Changing a nanobody against a diphthamide synthase domain protein

The target is a diphthamide synthase domain-containing protein from Bacteroidia, and the sequence shown may be just one domain of it. The binder is a nanobody, numbered sequentially rather than by an antibody scheme.

Target sequence: MKAFVSWSSGKDCMHALYHFLKNPENQAVCLLNMSGEGNGQPHSHGISSAMIRKQAARLNIPLLQKTTSRGNYEKNMKEAIARLKSEGVDAGVFGDIYLQEHRTWIERVCGEAGVSAVFPLWDKSTSGLMEQFITERFKTIVVSVRKEKLPKSFLGRLIDNNFLTDIHTFPATDPCGENGEYHTFVFDGPLFVAPILFEKGDITEDDKHWFLDIK

Starting nanobody: QVQLVESGGGLVQAGGSLRLACIASGRTSSLYTMAWFRQAPGKEREFVAAINLSDGNTYYGESVKGRFTISRDNAKNTVYLQMNRLKPEDTAVYFCAALTVVVNFPARPLAYDFWGQGTQVTVSS

This is the structural model for those sequences.
Amino acid sequence: MKAFVSWSSGKDCMHALYHFLKNPENQAVCLLNMSGEGNGQPHSHGISSAMIRKQAARLNIPLLQKTTSRGNYEKNMKEAIARLKSEGVDAGVFGDIYLQEHRTWIERVCGEAGVSAVFPLWDKSTSGLMEQFITERFKTIVVSVRKEKLPKSFLGRLIDNNFLTDIHTFPATDPCGENGEYHTFVFDGPLFVAPILFEKGDITEDDKHWFLDIK
Amino acid sequence: QVQLVESGGGLVQAGGSLRLACIASGRTSSLYTMAWFRQAPGKEREFVAAINLSDGNTYYGESVKGRFTISRDNAKNTVYLQMNRLKPEDTAVYFCAALTVVVNFPARPLAYDFWGQGTQVTVSS
Repeated sequence: MKAFVSWSSGKDCMHALYHFLKNPENQAVCLLNMSGEGNGQPHSHGISSAMIRKQAARLNIPLLQKTTSRGNYEKNMKEAIARLKSEGVDAGVFGDIYLQEHRTWIERVCGEAGVSAVFPLWDKSTSGLMEQFITERFKTIVVSVRKEKLPKSFLGRLIDNNFLTDIHTFPATDPCGENGEYHTFVFDGPLFVAPILFEKGDITEDDKHWFLDIK
Repeated sequence: QVQLVESGGGLVQAGGSLRLACIASGRTSSLYTMAWFRQAPGKEREFVAAINLSDGNTYYGESVKGRFTISRDNAKNTVYLQMNRLKPEDTAVYFCAALTVVVNFPARPLAYDFWGQGTQVTVSS
């Protein structure tokens, strides 16, 4: 299967890529990052386009960044998929785990663009996925935290066994953050040719989230 | 589960040769690359050589290129490291490693899922 991977720079898309590549007949030929226009911030929860480019370079996988305007997300995604299909892509890989409404939307959009949708993480235990991701040696930092779901102290933490232990003490919070409880950036792991070097920057917030800048 | 067992280490004079073997057992059908790493006391684990088990492509660390040869015997689930013209700086514990995902650059220890216990190679001057 030749596939693009829906890309946000976070742990779930990285983990989906990793599992997709366990079959040697599978090829991840492109990372597809759908980014927002607002202030240069992508839909990857405040991670800059430059950091996503560094990540793609460390994975040695071509990156297609598609800037979305207000109301044009689906149109721009279909255009990107159509381009990739013309280059021999027959599937998209997605890191979604259990939100059926998201899966249904993705399957429709992919189907209309003439590609299949693949969900390597679907319907698996979120605690189990976290344990696997840690055991698989990915190095990951928390870059956003939803104020009503987790304390500010989770911002800037590494995803390790202590993180997993602590997040289990918040029973209303999904360990994988599938409902937007937190977001991550993966900076090293088994697929990387070298780690991404970065510095922690300013902490910012809106009415619902804290964000950690990394540069 | 995959188990990796190294053999063939020992003491050798500078300029001599050794041949290491790594035998894989268990669920070996999931393996794509096997490799050798080495670690001298007080140093980080260094990439030595890797071989892709399907196409036979080989990769070598710069310090061993031209002196060491990695090879495979798929029927025996065994990978060999032929070490020629050994130098005292080749003295280290040599580890066999294996990975289950196709990677573009197999020189990073972080890529490898399974590791052997290691075998000591000592090169006397």

The site on the target combines helix residues, including Y18, L21, K22 and L59, with the strand residue D188 and loop residues such as P24, R137 and G189 to P195. The nanobody meets it mainly through CDR3, its third binding loop, where all changes lie unless noted. Each step alters the best design so far, called the parent. All structures and outcomes here are computed, and none is measured in an experiment.

What does R108->Y do to affinity? The binder's R108 forms a salt bridge with target D188, hydrogen-bonds to the F192 backbone and rests against V193 and A194. Predicted affinity falls sharply, and the parent stays. The variant cannot be placed reliably, so its contacts are unknown, but tyrosine lacks the positive charge that pairs with D188.

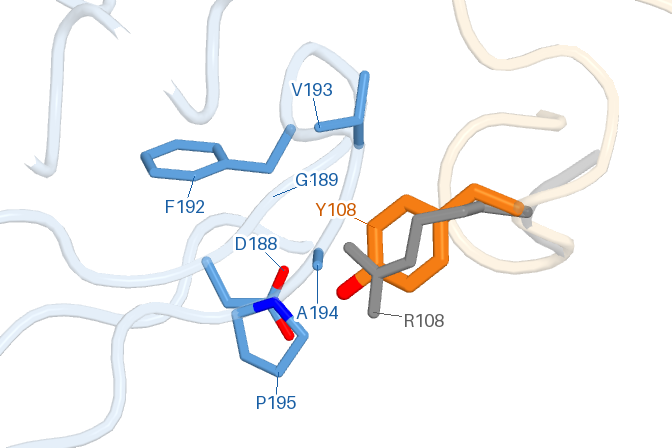
R108->Y is laid onto the parent's pose near target D188 and F192, with the old side chain gray, the new one orange and target residues blue. Here and below, any dashes link polar atoms that lie close in one sampled model; the discussion ignores those that don't recur across predictions.

Does V102->Q weaken binding? The binder's V102 lies against target P24. No, it strengthens predicted binding, and the change is kept. Glutamine only brushes target L21, N26 and L191, so the contacts do not explain the gain.

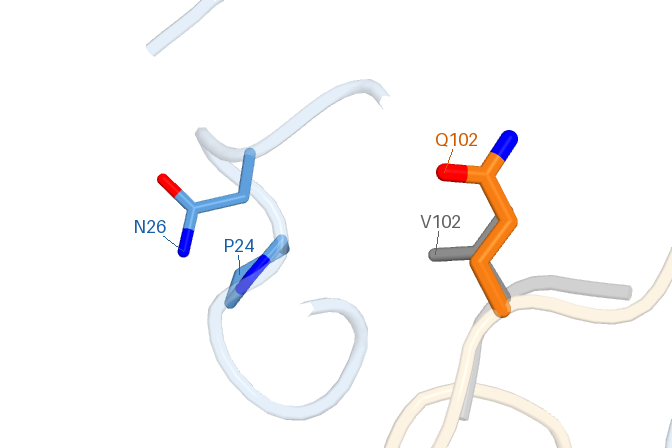
V102->Q is shown beside target P24 and N26.

Does L110->I make the binder stickier? Its L110 sits against target R137 and G189 and hydrogen-bonds to R137 through its own backbone. Yes, it is predicted to be stickier, and this becomes the parent. Isoleucine keeps those contacts, while binder V101 gains contact with target L191. Branching closer to the backbone may settle the loop into a better fit.

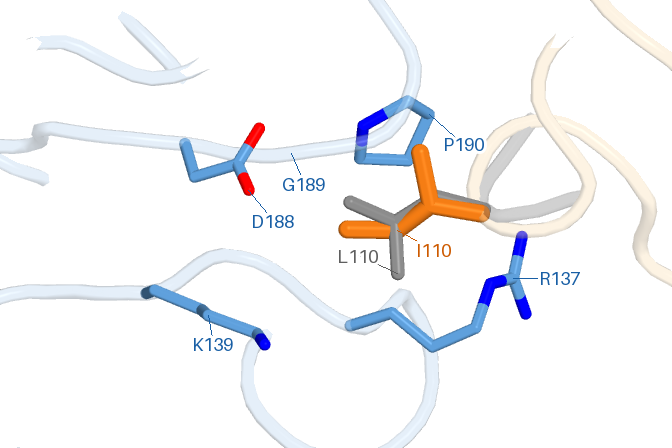
L110->I is shown with target R137, G189 and P190.

How does I110->H affect affinity? The binder's I110 has the backbone bond to target R137 and touches R137 and G189. Computed affinity drops steeply, so isoleucine stays. No dependable pose emerges, though a polar ring may be a poor substitute for a branched hydrocarbon here.

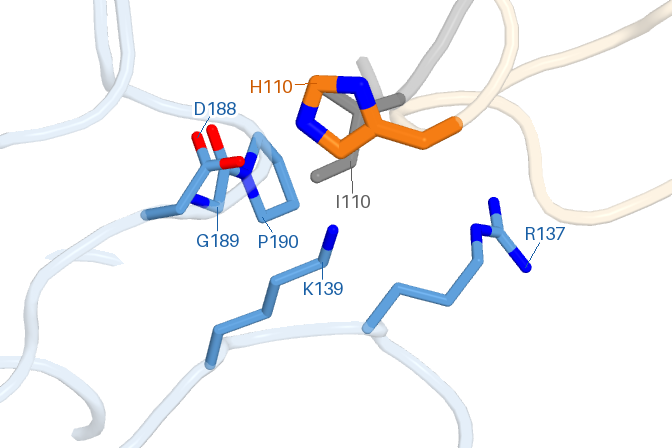
I110->H is shown near target R137, D188 and G189.

Does D113->S weaken binding? The binder's D113 hydrogen-bonds to target Y18 and forms a salt bridge with R137. No, predicted binding looks unaffected, and the parent is retained. Serine only grazes those residues. Aspartate's bonds may do little more than repay the cost of drawing a charged group out of water.

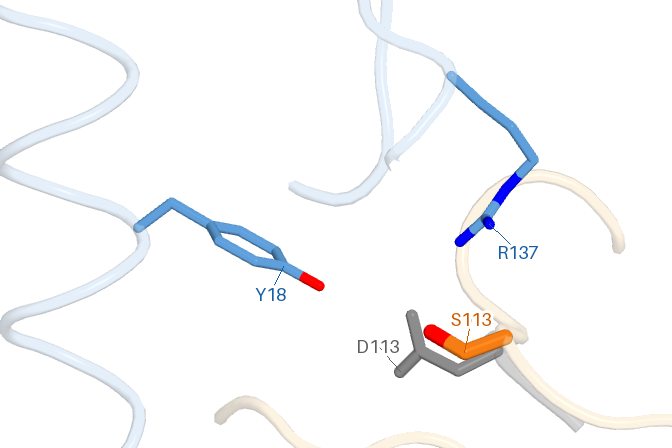
D113->S is shown with target Y18 and R137.

Does Y112->F make the binder stickier? Its Y112 hydrogen-bonds through the backbone to target R137. No, it is modelled as about equally sticky, and the change is not kept. Phenylalanine hardly meets R137, while binder N104 gains a hydrogen bond to target N60. These shifts may offset each other, and the tyrosine hydroxyl seems to add little.

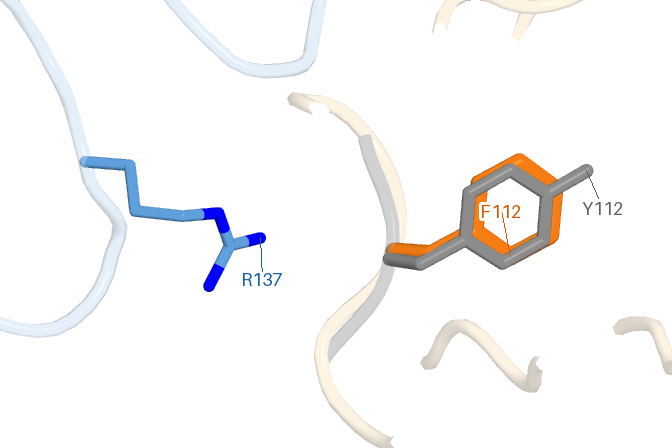
Y112->F is shown beside target R137.

What is the effect of I110->Y on affinity? The parent's I110 still lies against target R137 and G189, with its backbone bonded to R137. Predicted affinity decreases greatly, and the parent stands. There is no trustworthy pose to inspect, but the large ring may not fit so close to the target's backbone.

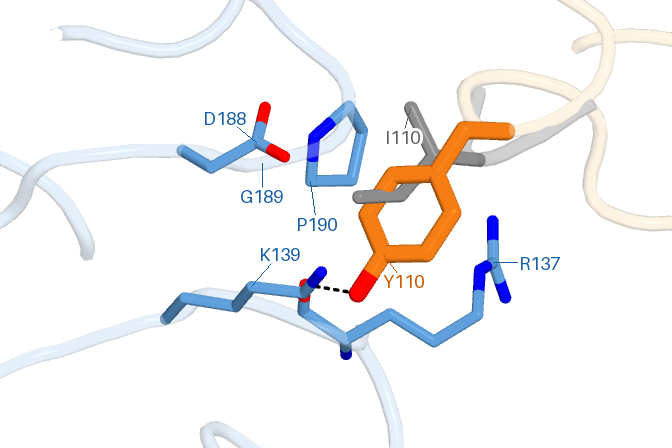
I110->Y is shown near target R137, G189 and P190.

Does F105->N weaken binding? The binder's F105 leans on target V193. No, modelled binding strengthens, and N105 is carried forward. Asparagine still touches V193 and adds a hydrogen bond to its backbone. Binder T100 now bonds to target K22, and binder N104 bonds to the L191 backbone and touches V193. Meanwhile binder V101, R108 and A111 lose their packing against target K22, V193 and P190, respectively. A small amide probably suits the available backbone groups of this target loop, which a phenyl ring cannot pair with in the same way.

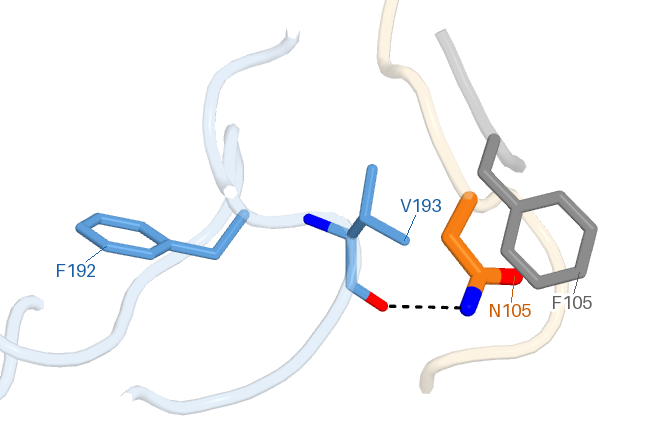
F105->N is shown with target F192 and V193.

Does R108->M make the binder stickier? Its R108 pairs with target D188, bonds to the F192 backbone and touches A194. No, it is predicted to be far less sticky, and arginine stays. The variant's pose is uncertain. Methionine is long and flexible but uncharged, which suggests that reach alone is not enough.

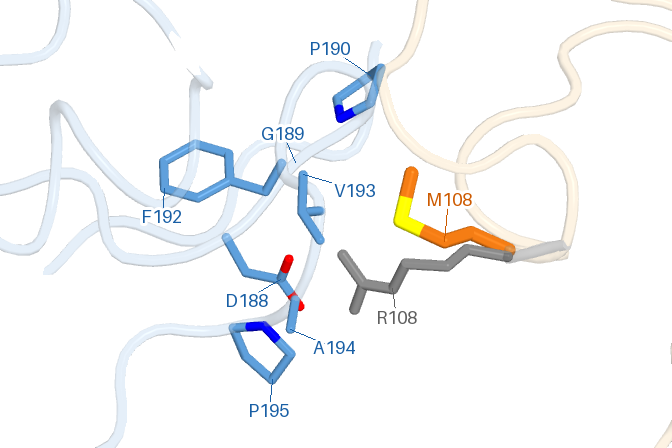
R108->M is laid onto the parent's pose near target D188, F192 and A194.

What does I110->H do to affinity now that the parent carries N105? Here binder I110 touches target G189 and keeps its backbone bond to R137. Predicted affinity again falls sharply, and the change is dropped. Histidine retains those contacts, lies against R137 and bonds to its backbone, and binder A111 gains a backbone bond to R137. The added contacts do not explain the loss, although partly burying a polar ring might cost more than they return.

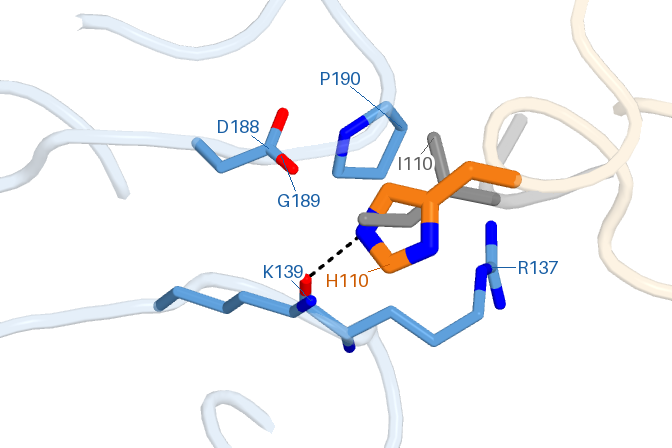
I110->H is shown with target R137, K139 and G189.

Does N104->H + A111->R + Y112->I weaken binding? The binder's N104 bonds to the backbones of target L59 and L191 and touches V193. Binder A111 grazes target R137 and P190, and Y112 grazes R137. Yes, predicted binding is much weaker, and the parent is unchanged. With no reliable pose and none of these changes tried alone, the loss cannot be assigned to any one of them.

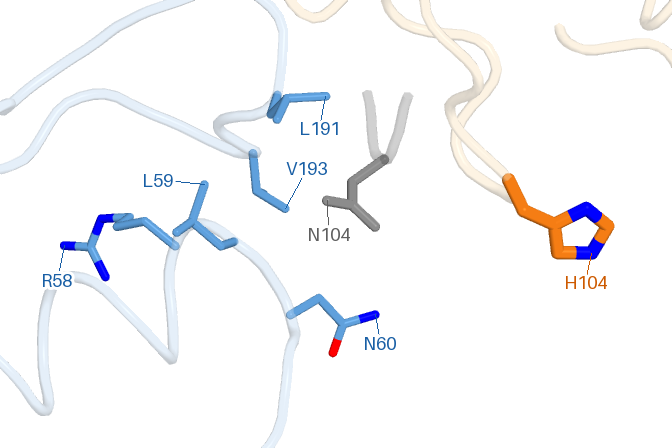
N104->H is laid onto the parent's pose near target L59, L191 and V193.

Does N52->R + N57->T + N104->P make the binder stickier? Its N52 and N57, in CDR2, have no lasting contact with the target, while N104 bonds to the L59 and L191 backbones and touches V193. Yes, it is computed to be stickier, and all three changes are kept. R52 and T57 make no lasting contact either. P104 gives up the hydrogen bonds and nestles against target L191 and V193. Proline may stiffen the loop while matching these nonpolar side chains, but this step does not isolate its contribution.

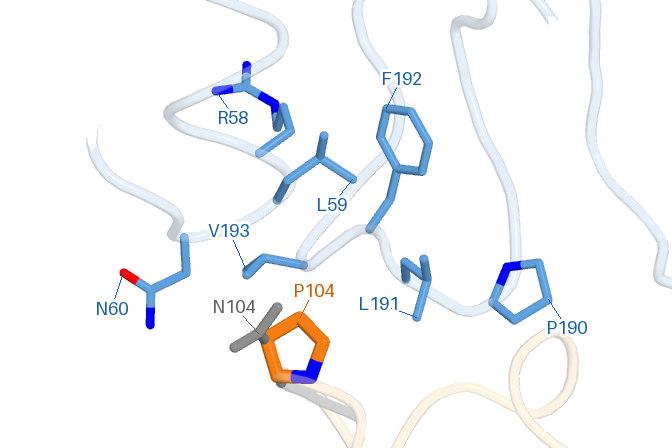
N104->P is shown with target L59, L191 and V193.

How does N105->G affect affinity? The binder's N105 touches target V193 and bonds to its backbone. Predicted affinity decreases, so asparagine stays. Glycine makes no stable contact, binder P104 leaves target L191 and V193, and binder T100 loses its bond to K22. Binder Q102 gains packing and hydrogen bonds with target L21, evidently too little to compensate. Removing the side chain probably lets the loop shift.

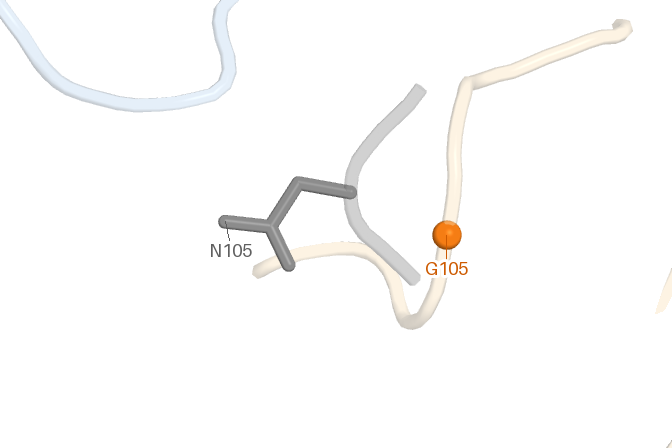
N105->G is shown with the parent laid onto the new pose and no target residue near enough to draw.

Does R108->L weaken binding? The parent's R108 engages target D188, the F192 backbone and A194. Yes, modelled binding weakens greatly, and the change is discarded. Leucine rests on V193 instead, and the hydrogen bonds from binder T100 to target K22 and from binder N105 to V193 disappear. Arginine's polar contacts may therefore help position the rest of the loop.

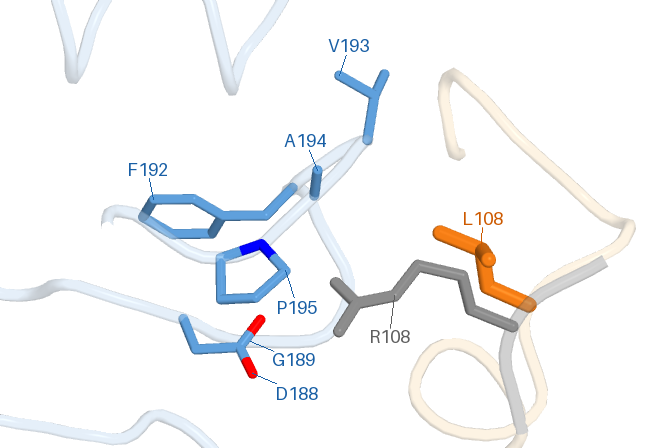
R108->L is shown near target D188, F192 and V193.

Does I110->T make the binder stickier? Its I110 contacts target R137 and G189, with the backbone bond to R137. No, it is predicted to be less sticky, and isoleucine remains. Threonine keeps the bond and the G189 contact but no longer packs against R137. It branches as isoleucine does, so the loss plausibly reflects its smaller, more polar side chain.

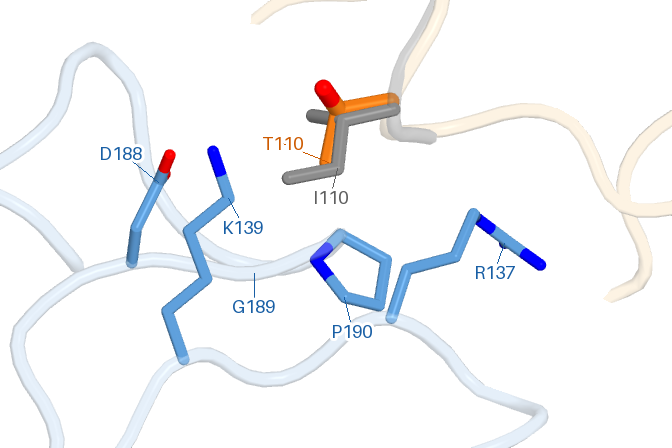
I110->T is shown with target R137 and G189.

What is the effect of T100->I on affinity? The binder's T100 hydrogen-bonds to target K22. There is no discernible effect on predicted affinity, and the parent is kept. Isoleucine only skims Y18 and K22, which suggests that the lost bond is worth little by itself.

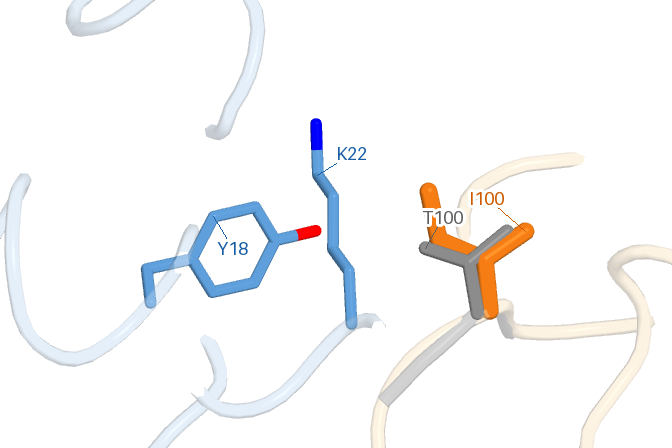
T100->I is shown beside target Y18 and K22.

Does R108->K weaken binding? The binder's R108 has its salt bridge to target D188, its bond to the F192 backbone and its contact with A194. Yes, predicted binding weakens, though less than with the uncharged replacements, and arginine stays. Lysine keeps all these contacts and also touches V193, so they do not account for the loss. Charge seems to be only part of the need, and arginine's broad, flat tip may offer better bonding geometry.

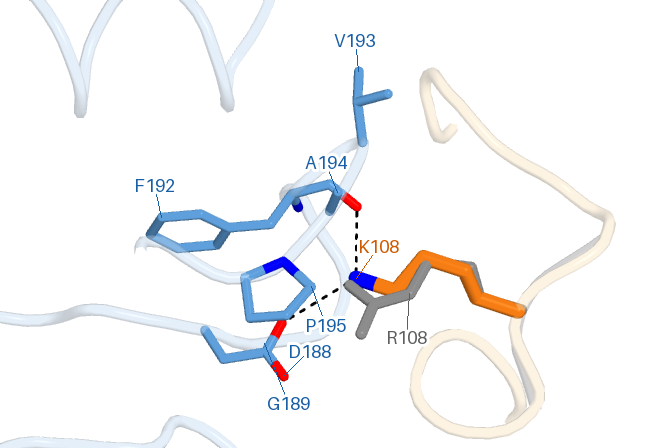
R108->K is shown with target D188, F192, V193 and A194.

The best design overall carries N52->R + N57->T + V102->Q + N104->P + F105->N + L110->I. It is predicted to bind far better than the starting nanobody, and its interface is modelled with confidence.

Final nanobody: QVQLVESGGGLVQAGGSLRLACIASGRTSSLYTMAWFRQAPGKEREFVAAIRLSDGTTYYGESVKGRFTISRDNAKNTVYLQMNRLKPEDTAVYFCAALTVQVPNPARPIAYDFWGQGTQVTVSS

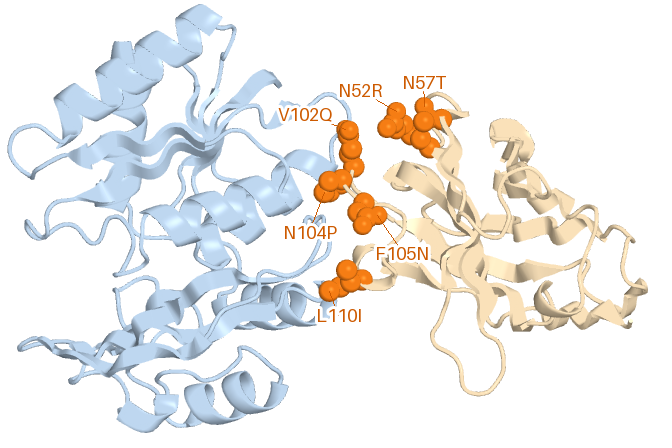
The whole final complex is shown with the target pale blue, the binder pale orange and the side chains that differ from the start as orange spheres.

The predictions favor a binder whose CDR3 fits along target D188 to A194 and against R137. At binder position 108 they favor arginine, which pairs with D188 and bonds to the F192 backbone. At 110 they favor isoleucine, a branched nonpolar side chain against R137 and G189, and at 105 asparagine, a small amide that bonds to the V193 backbone. Proline at 104 sits well against L191 and V193, though its support comes only alongside the CDR2 changes. Glutamine is preferred to valine at 102 for no clear structural reason.

Binder Y32, in CDR1, covers target P24, and binder V101 covers Y18, L21 and L191, but neither is tested by a change. Positions 100, 112 and 113 each tolerate the one replacement tried there alone, even when polar contacts are lost. The predictions disfavor uncharged residues at 108 and rings at 110 most strongly, along with the combination N104->H + A111->R + Y112->I. Less severely, they also count against lysine at 108, threonine at 110 and glycine at 105.